Side-chain swaps in a minibinder against a DUF2917 protein

The target was a DUF2917 domain-containing protein from Geobacteraceae.

Target sequence: MVDGDNFATVHIARPSGYSGCAVRMTIQLDNDDFYWLACGEHISFRVPADKQIIVSQTTSHVADHVEIDTDKGEEFFFENDCNGFACWLQEVKEARFTKLLNRCGPEIKIGY

Starting minibinder sequence: NSLYENFLKLAEDDNDEGYEEKMKKMEKMMKAFKNYVTSLMAGGSGVSEEEIKKAADQYIEMRNRFQRLVRKHRKKLQ

This is the structural model for those sequences.
């Protein structure tokens, strides 16, 4: 439950239809392996609030990372933005994130 | 790359005057640099993998600094 629950929530969507969809991406939190993200997946997970958190991904071409400063109750939305040569973690507004979900399966809540 | 250096100068400027204009300029510079990095990755450029990785790391730094400034400003308005 909830009152020790000083968390922010991170959403990552990897929409289907991009090239390179045969390969899973390793998602890391603070440099620890966390999840193997497939095309078509939408994951969400909680991170501690009031901290700097590093969200990373690894591909065959370029590792990417995003540094976020979290507050209690904050939600972050990221797209895996791919163009055939590289995939990046791109922060997006909630409205765009919702549209991307048309190309994803149901939300996978990790650890909550 | 002069785009990267100019971006960093803007990011380090603590002057709040013209915040909206500064951030629009930084966003355009950041997106242009992302396109530059993507073109290097497409190959045929003659640059080494180490140079490509350096450019990618510069883009990542630019994007993270940009996002941190956006969040800092948003918190000031709370």
């Amino acid at each position: 439950m909830v009152d020790g629950d000083n968390f922010a929530t991170v959403h990552i969507a990897r929409p289907s239809g991009y090239s390179g969809c045969a390969v899973r991406m390793t998602i890391q939190l603070d440099n620890d392996d966390f999840y193997w993200l497939a095309c078509g997946e939408h994951i969400s997970f909680r991170v501690p609030a009031d901290k700097q958190i590093i969200v990373s991904q690894t591909t065959s071409h370029v590792a990417d990372h995003v540094e976020i400063d979290t507050d209690k109750g904050e939600e972050f939305f990221f797209e895996n933005d791919c163009n055939g040569f590289a995939c990046w973690l791109q922060e997006v507004k909630e409205a765009r994130f919702t549209k991307l979900l048309n190309r994803c399966g149901p939300e996978i809540k990790i650890g909550y | 790359n002069s785009l990267y250096e100019n971006f960093l100068k803007l990011a380090e400027d603590d002057n709040d005057e013209g915040y909206e204009e500064k951030m629009k300029k930084m966003e355009k510079m950041m997106k242009a640099f992302k396109n530059y990095v993507t073109s290097l990755m497409a190959g045929g450029s003659g640059v080494s993998e180490e140079e490509i990785k350096k450019a990618a790391d510069q883009y990542i730094e630019m994007r993270n600094r940009f996002q941190r400034l956006v969040r800092k400003h948003r918190k000031k308005l709370q």

All structures and outcomes described here were predicted by computation at the binding interface, not measured.

1. The first design combined p.Met41Leu/p.Gln67Trp. Its predicted affinity improved over the start, and both swaps were carried forward. On binder helix 2, Met41 had rested against target Val62, Ala86 and Trp88, whereas leucine kept only Val62. On helix 3, tryptophan replaced a glutamine that scarcely reached the target and packed against target Glu91 and Val92. The broad ring may have supplied the gain, although neither swap was tested alone.

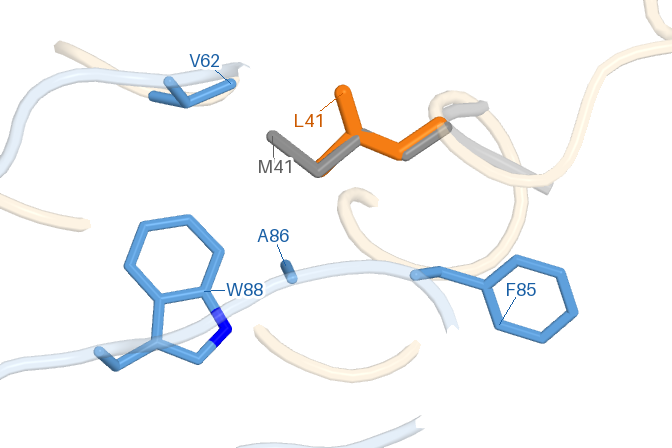
The p.Met41Leu swap, with the old side chain gray, the new one orange, and target Val62, Phe85, Ala86 and Trp88 blue. Dashes in these pictures mark polar contacts in a single prediction; the text follows the consensus of the predictions, so the two can differ.

2. The p.Ala42Val/p.Tyr59Phe mutant looked like a step backward in predicted binding and was dropped. Binder Val42, on helix 2, met target Phe85 as alanine had. Phe59, on helix 3, still lay against target Trp88 but lacked the hydroxyl that had hydrogen-bonded to target Gln90. That missing bond was a plausible cause, though valine may have contributed.

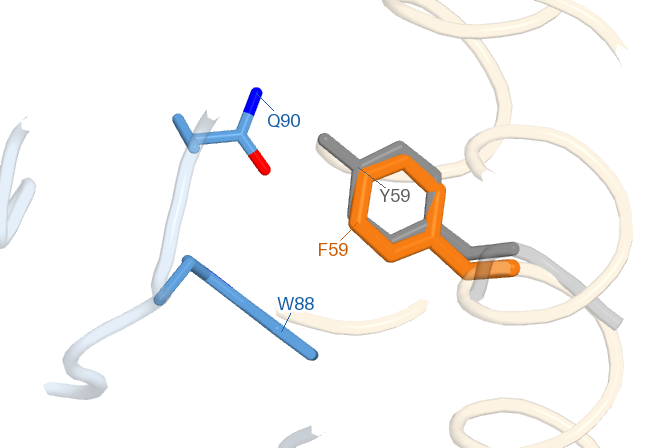
The p.Tyr59Phe swap beside target Trp88 and Gln90.

3. The pair p.Thr38Val/p.Arg63Asn greatly weakened predicted binding and was discarded. Binder Arg63, on helix 3, had formed a salt bridge with target Asp64 and hydrogen bonds to the target backbone at His65 and Leu89. The short, neutral asparagine merely grazed target Val66. On helix 2, position 38 traded target Phe85 for Trp88. Losing arginine's charge and reach seemed the likelier cause.

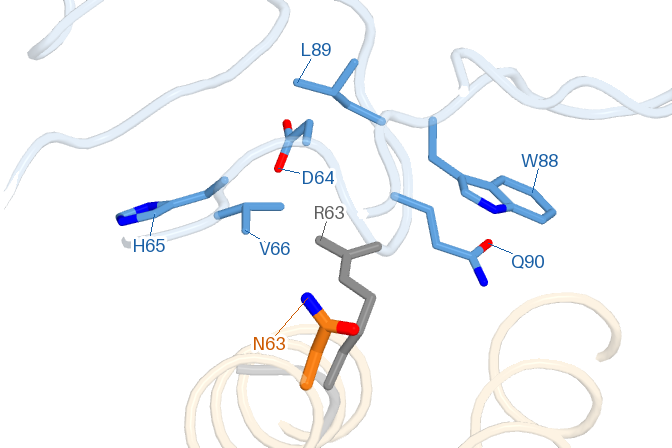
The p.Arg63Asn swap among target Asp64, His65, Val66 and Leu89.

4. The p.Asn64Gln variant's affinity was estimated to be higher than that of the best design so far, and the swap was kept. Binder Asn64, on helix 3, had hydrogen-bonded to the backbone of target Glu67, while the longer glutamine only brushed target Val66 and Glu67. Binder Arg68 also lost a salt bridge and Arg71 a hydrogen bond, so the contacts did not explain the gain.

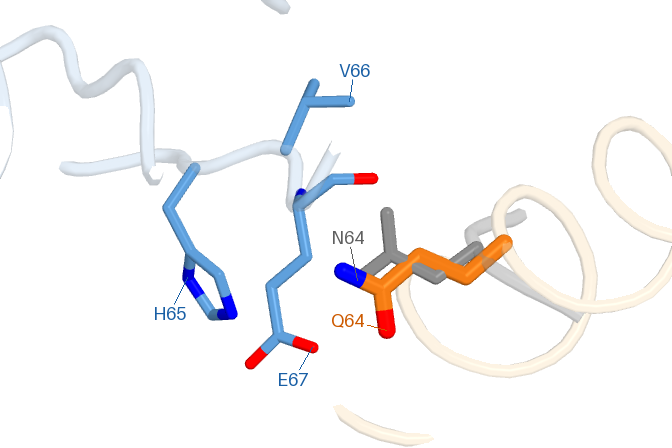
The p.Asn64Gln swap near target His65, Val66 and Glu67.

5. For p.Trp67Arg/p.Arg71Ile, the computed outcome against the best design so far was negative for binding, and neither swap stayed. Binder Arg71, on helix 3, had paired with target Glu74 and Glu91 and leaned on Phe76, but isoleucine held no lasting contact. The new Arg67 formed its own salt bridge with target Glu91, while giving up tryptophan's packing against Val92 and Lys93. Relocating the positive charge apparently failed to cover these losses.

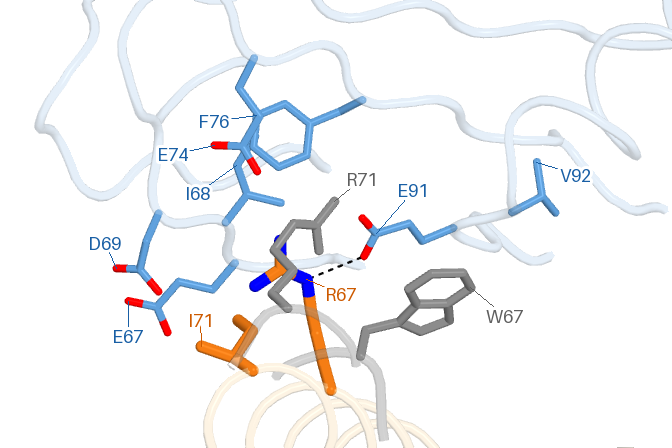
The p.Trp67Arg/p.Arg71Ile swaps with target Ile68, Glu74, Phe76, Glu91 and Val92.

6. With p.Tyr59Glu, predicted affinity diminished sharply versus the best design so far, so tyrosine stayed. Its ring had packed against target Trp88 and its hydroxyl had bonded to target Gln90. The variant could not be placed reliably on the target, perhaps because a charged carboxylate was a poor substitute for an aromatic ring beside tryptophan.

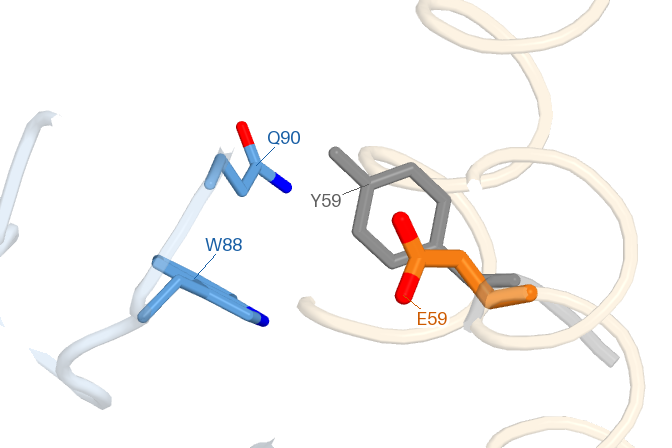
The p.Tyr59Glu swap beside target Trp88 and Gln90.

7. The p.Lys34Ser mutant looked like a large step backward in modelled binding and was set aside. Binder Lys34, on helix 2, had made a salt bridge with target Asp81, lain along Trp88 and hydrogen-bonded to Gln90. Serine only skimmed target Asn83 and Phe85. Binder Arg63 and Arg68 lost polar contacts too, suggesting that the long, charged lysine helped seat both helices.

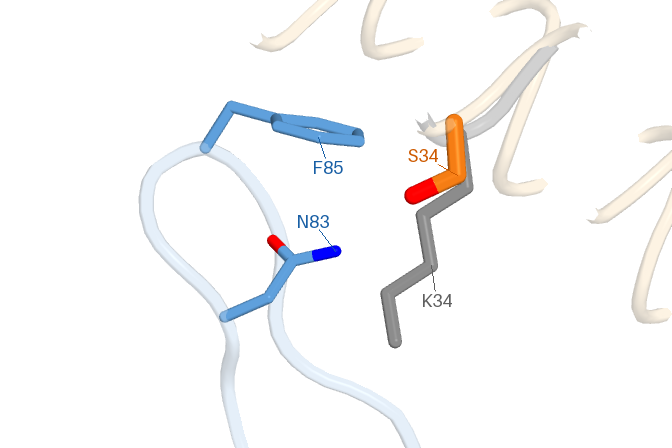
The p.Lys34Ser swap near target Asn83 and Phe85, with the old binder laid onto the new pose.

8. The pair p.Val37Ile/p.Trp67His greatly weakened predicted binding and was not kept. Binder Ile37, on helix 2, preserved valine's contact with target Trp88. Histidine, however, hardly reached target Glu91, where tryptophan had covered Glu91, Val92 and Lys93, and binder Arg71 lost its salt bridge to that glutamate. The smaller ring probably covered too little surface, though the extra bulk at position 37 could also have mattered.

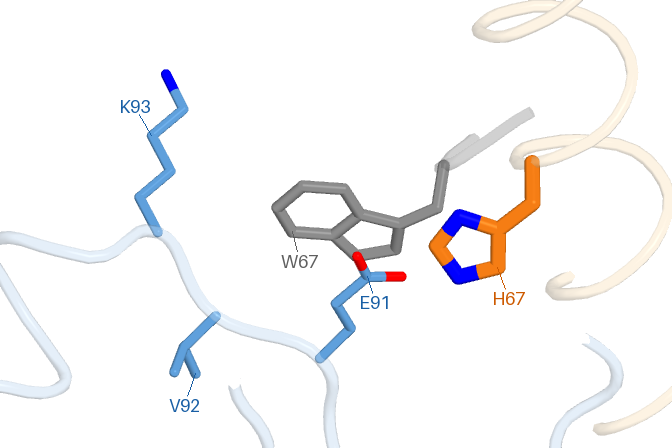
The p.Trp67His swap beside target Glu91, Val92 and Lys93.

9. The p.Ala42Leu/p.Ile60Val variant's affinity was estimated to be lower than that of the best design so far, and it was dropped. Binder Leu42 maintained the contact with target Phe85. On helix 3, Ile60 had packed against target Asp64 and His65, which valine, one carbon smaller, scarcely met. Looser packing there was a reasonable explanation, but the two swaps were not separated.

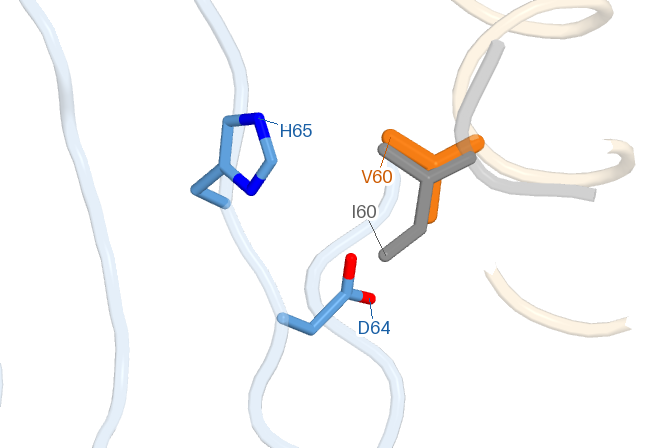
The p.Ile60Val swap beside target Asp64 and His65.

10. For p.Gln64Trp/p.Arg71Ala, the computed outcome was strongly negative for binding, and the best design so far stood. No dependable binding arrangement emerged. Alanine could not reproduce binder Arg71's salt bridges with target Glu74 and Glu91, and tryptophan might have crowded the target strand at Val66 and Glu67, which glutamine had only lightly touched.

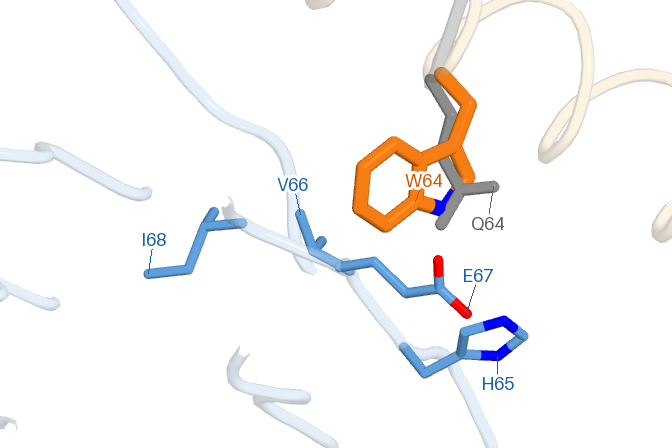
The p.Gln64Trp swap near target His65, Val66, Glu67 and Ile68, with the variant laid onto the earlier design's pose.

11. With p.Ile60Lys/p.Arg63Asn, predicted affinity fell far below that of the best design so far, and both swaps were discarded. Binder Lys60 exchanged isoleucine's packing for a salt bridge with target Asp64. Asn63 again lost arginine's bridge to that aspartate and its bonds to the target backbone. A nearby positive charge thus seemed insufficient to replace the combined packing and hydrogen bonding of the original pair.

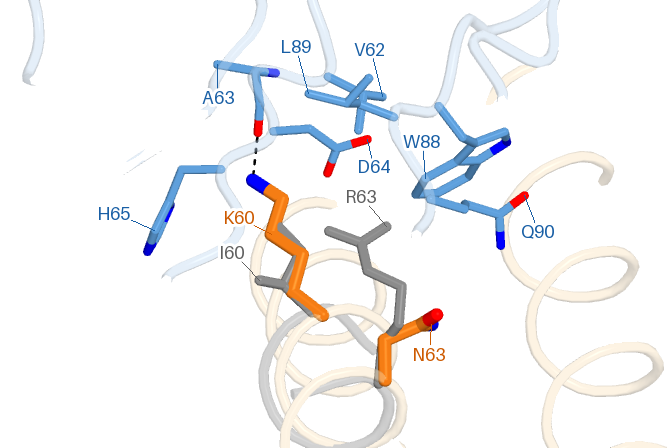
The p.Ile60Lys/p.Arg63Asn swaps among target Asp64, His65, Leu89 and Gln90.

12. The p.Val37Phe/p.Trp67Lys mutant looked like a setback for predicted binding and was not carried forward. The binder shifted on the target. Its Phe37 spread across target Asn83, Phe85, Ala86 and Trp88, while Lys67 left tryptophan's site to engage target Asp64 and the backbone of His65 and Leu89. Binder Lys34 lost target Gln90, and binder Ala42 lost target Phe85. The new contacts apparently did not repay those surrendered.

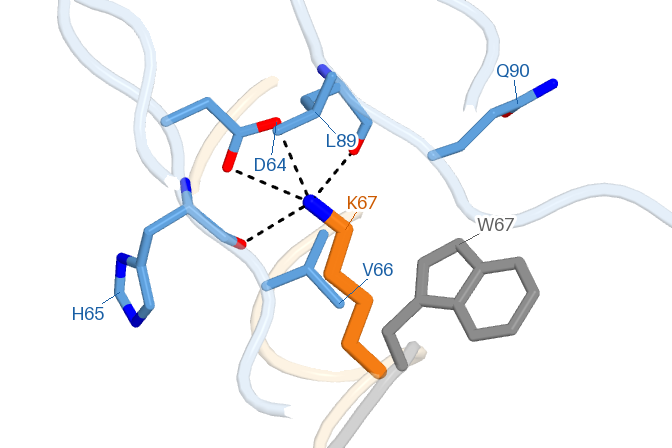
The p.Trp67Lys swap near target Asp64, His65, Val66 and Leu89, with the old binder laid onto the new pose.

13. The pair p.Val37Tyr/p.Arg71Trp severely weakened predicted binding and was rejected. The binder's placement was too uncertain to assign new contacts. Tyrosine may have fitted poorly where valine had met target Trp88, while tryptophan offered no charge to complement target Glu74 and Glu91.

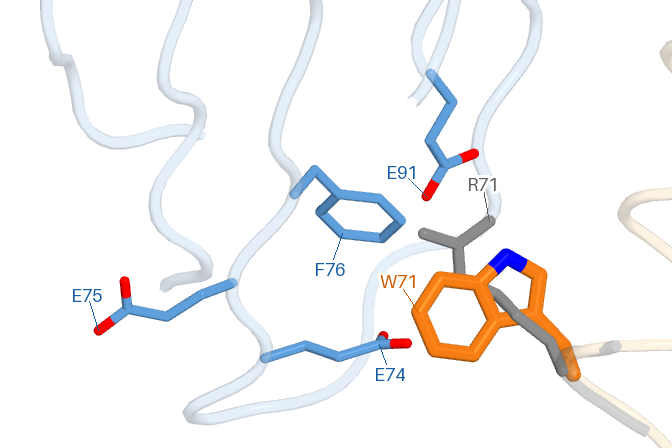
The p.Arg71Trp swap near target Glu74, Phe76 and Glu91, with the variant laid onto the earlier design's pose.

14. The p.Arg63Val/p.Arg71Lys variant's affinity was estimated to be far lower than that of the best design so far, and both arginines stayed. The modelled complex was unreliable. Valine's side chain could supply neither binder Arg63's salt bridge nor its hydrogen bonds. Lysine preserved the charge at position 71, so this design left open whether it would be tolerated alone.

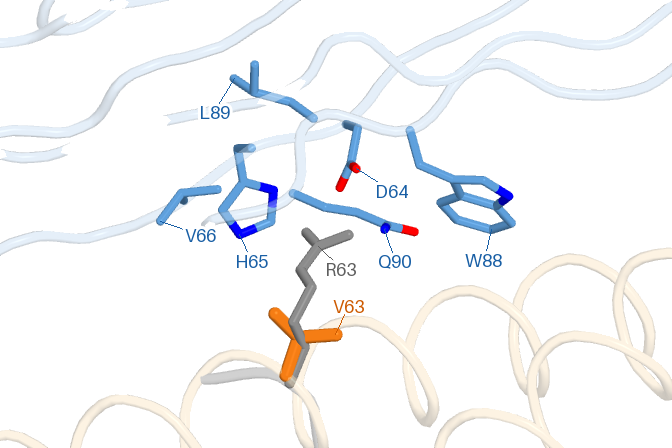
The p.Arg63Val swap near target Asp64, His65, Leu89 and Gln90, with the variant laid onto the earlier design's pose.

15. For p.Leu41Val/p.Trp67Tyr, the computed outcome against the best design so far was strongly negative for binding, and neither swap was kept. The variant found no well-defined position on the target. Binder Leu41 had made only glancing contacts by this stage, whereas Trp67 had spanned target Glu91, Val92 and Lys93. Shrinking the ring may have cost packing, and valine, a poorer helix former than leucine, may have unsettled helix 2.

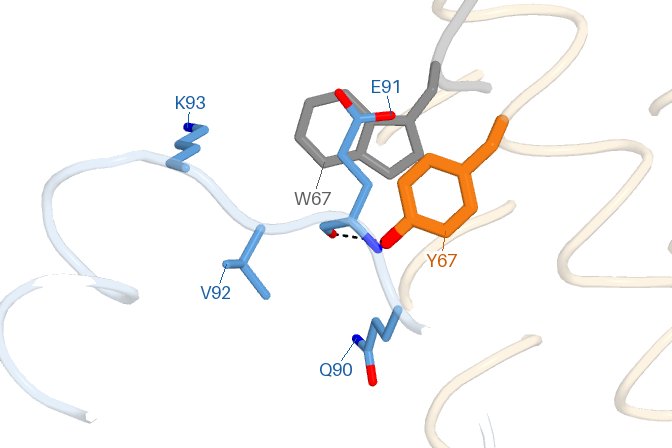
The p.Trp67Tyr swap beside target Gln90, Glu91, Val92 and Lys93.

16. With p.Glu27Lys/p.Val70Glu, predicted affinity improved over the best design so far, and both swaps were kept. Binder position 27, on helix 2, had no persistent target contact before or after, and Glu70, on helix 3, only just reached target Lys93. Elsewhere, binder Arg68 and Lys75 gained salt bridges with target Asp69 and Glu74, respectively, while binder Lys34 lost target Gln90. Longer-range charge effects may have helped, but the swapped residues' own contacts explained little.

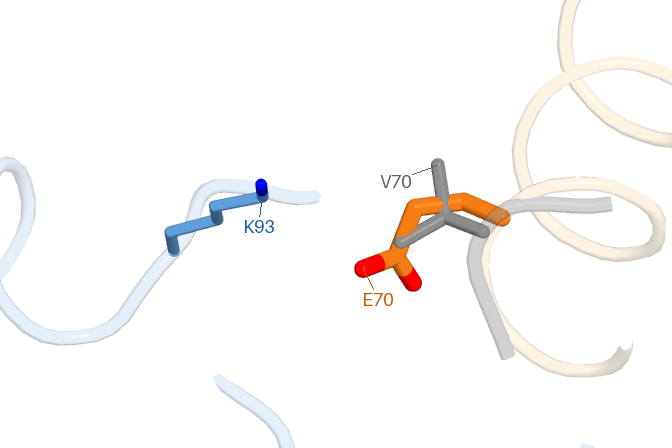
The p.Val70Glu swap near target Lys93.

The best design overall carried p.Glu27Lys/p.Met41Leu/p.Asn64Gln/p.Gln67Trp/p.Val70Glu. Its interface was modelled with confidence, and its predicted binding was far better than that of the start.

Final minibinder sequence: NSLYENFLKLAEDDNDEGYEEKMKKMKKMMKAFKNYVTSLLAGGSGVSEEEIKKAADQYIEMRQRFWRLERKHRKKLQ

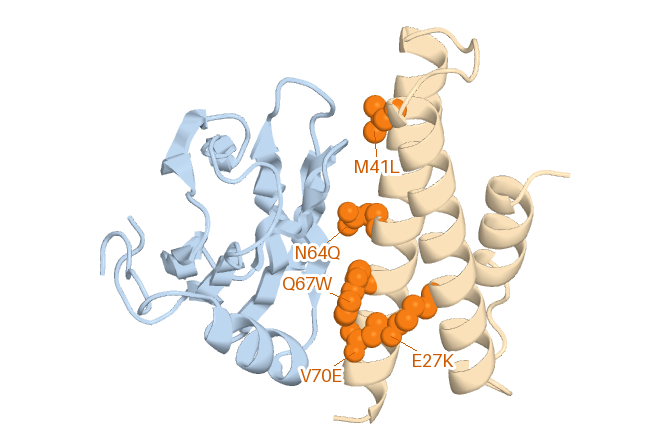
The whole final complex, with the target pale blue, the binder pale orange and the side chains that differ from the start as orange spheres.

Against this target, the predictions favored long, positive side chains facing acidic residues, combined with aromatic packing. Single swaps gave the clearest support for binder Lys34, paired with target Asp81, and Tyr59, set against target Trp88 and Gln90. Paired swaps pointed to Arg63, which engaged target Asp64 and the neighboring backbone, and Arg71, which reached target Glu74 and Phe76. Binder Arg68, Arg74 and Lys75 extended the salt bridges across target Glu67, Asp69, Asp71 and Glu74, but were never varied.

For packing, the predictions favored binder Trp67 over target Glu91, Val92 and Lys93, Ile60 against target Asp64 and His65, and compact Val37 and Ala42 beside target Trp88 and Phe85, although this evidence also came from paired swaps. Glutamine was preferred to asparagine at binder position 64. The changes to avoid, on these predictions, were shortening or neutralizing the interface's lysine and arginines, placing an acid at position 59, and trading Trp67 for a smaller ring or a charged chain.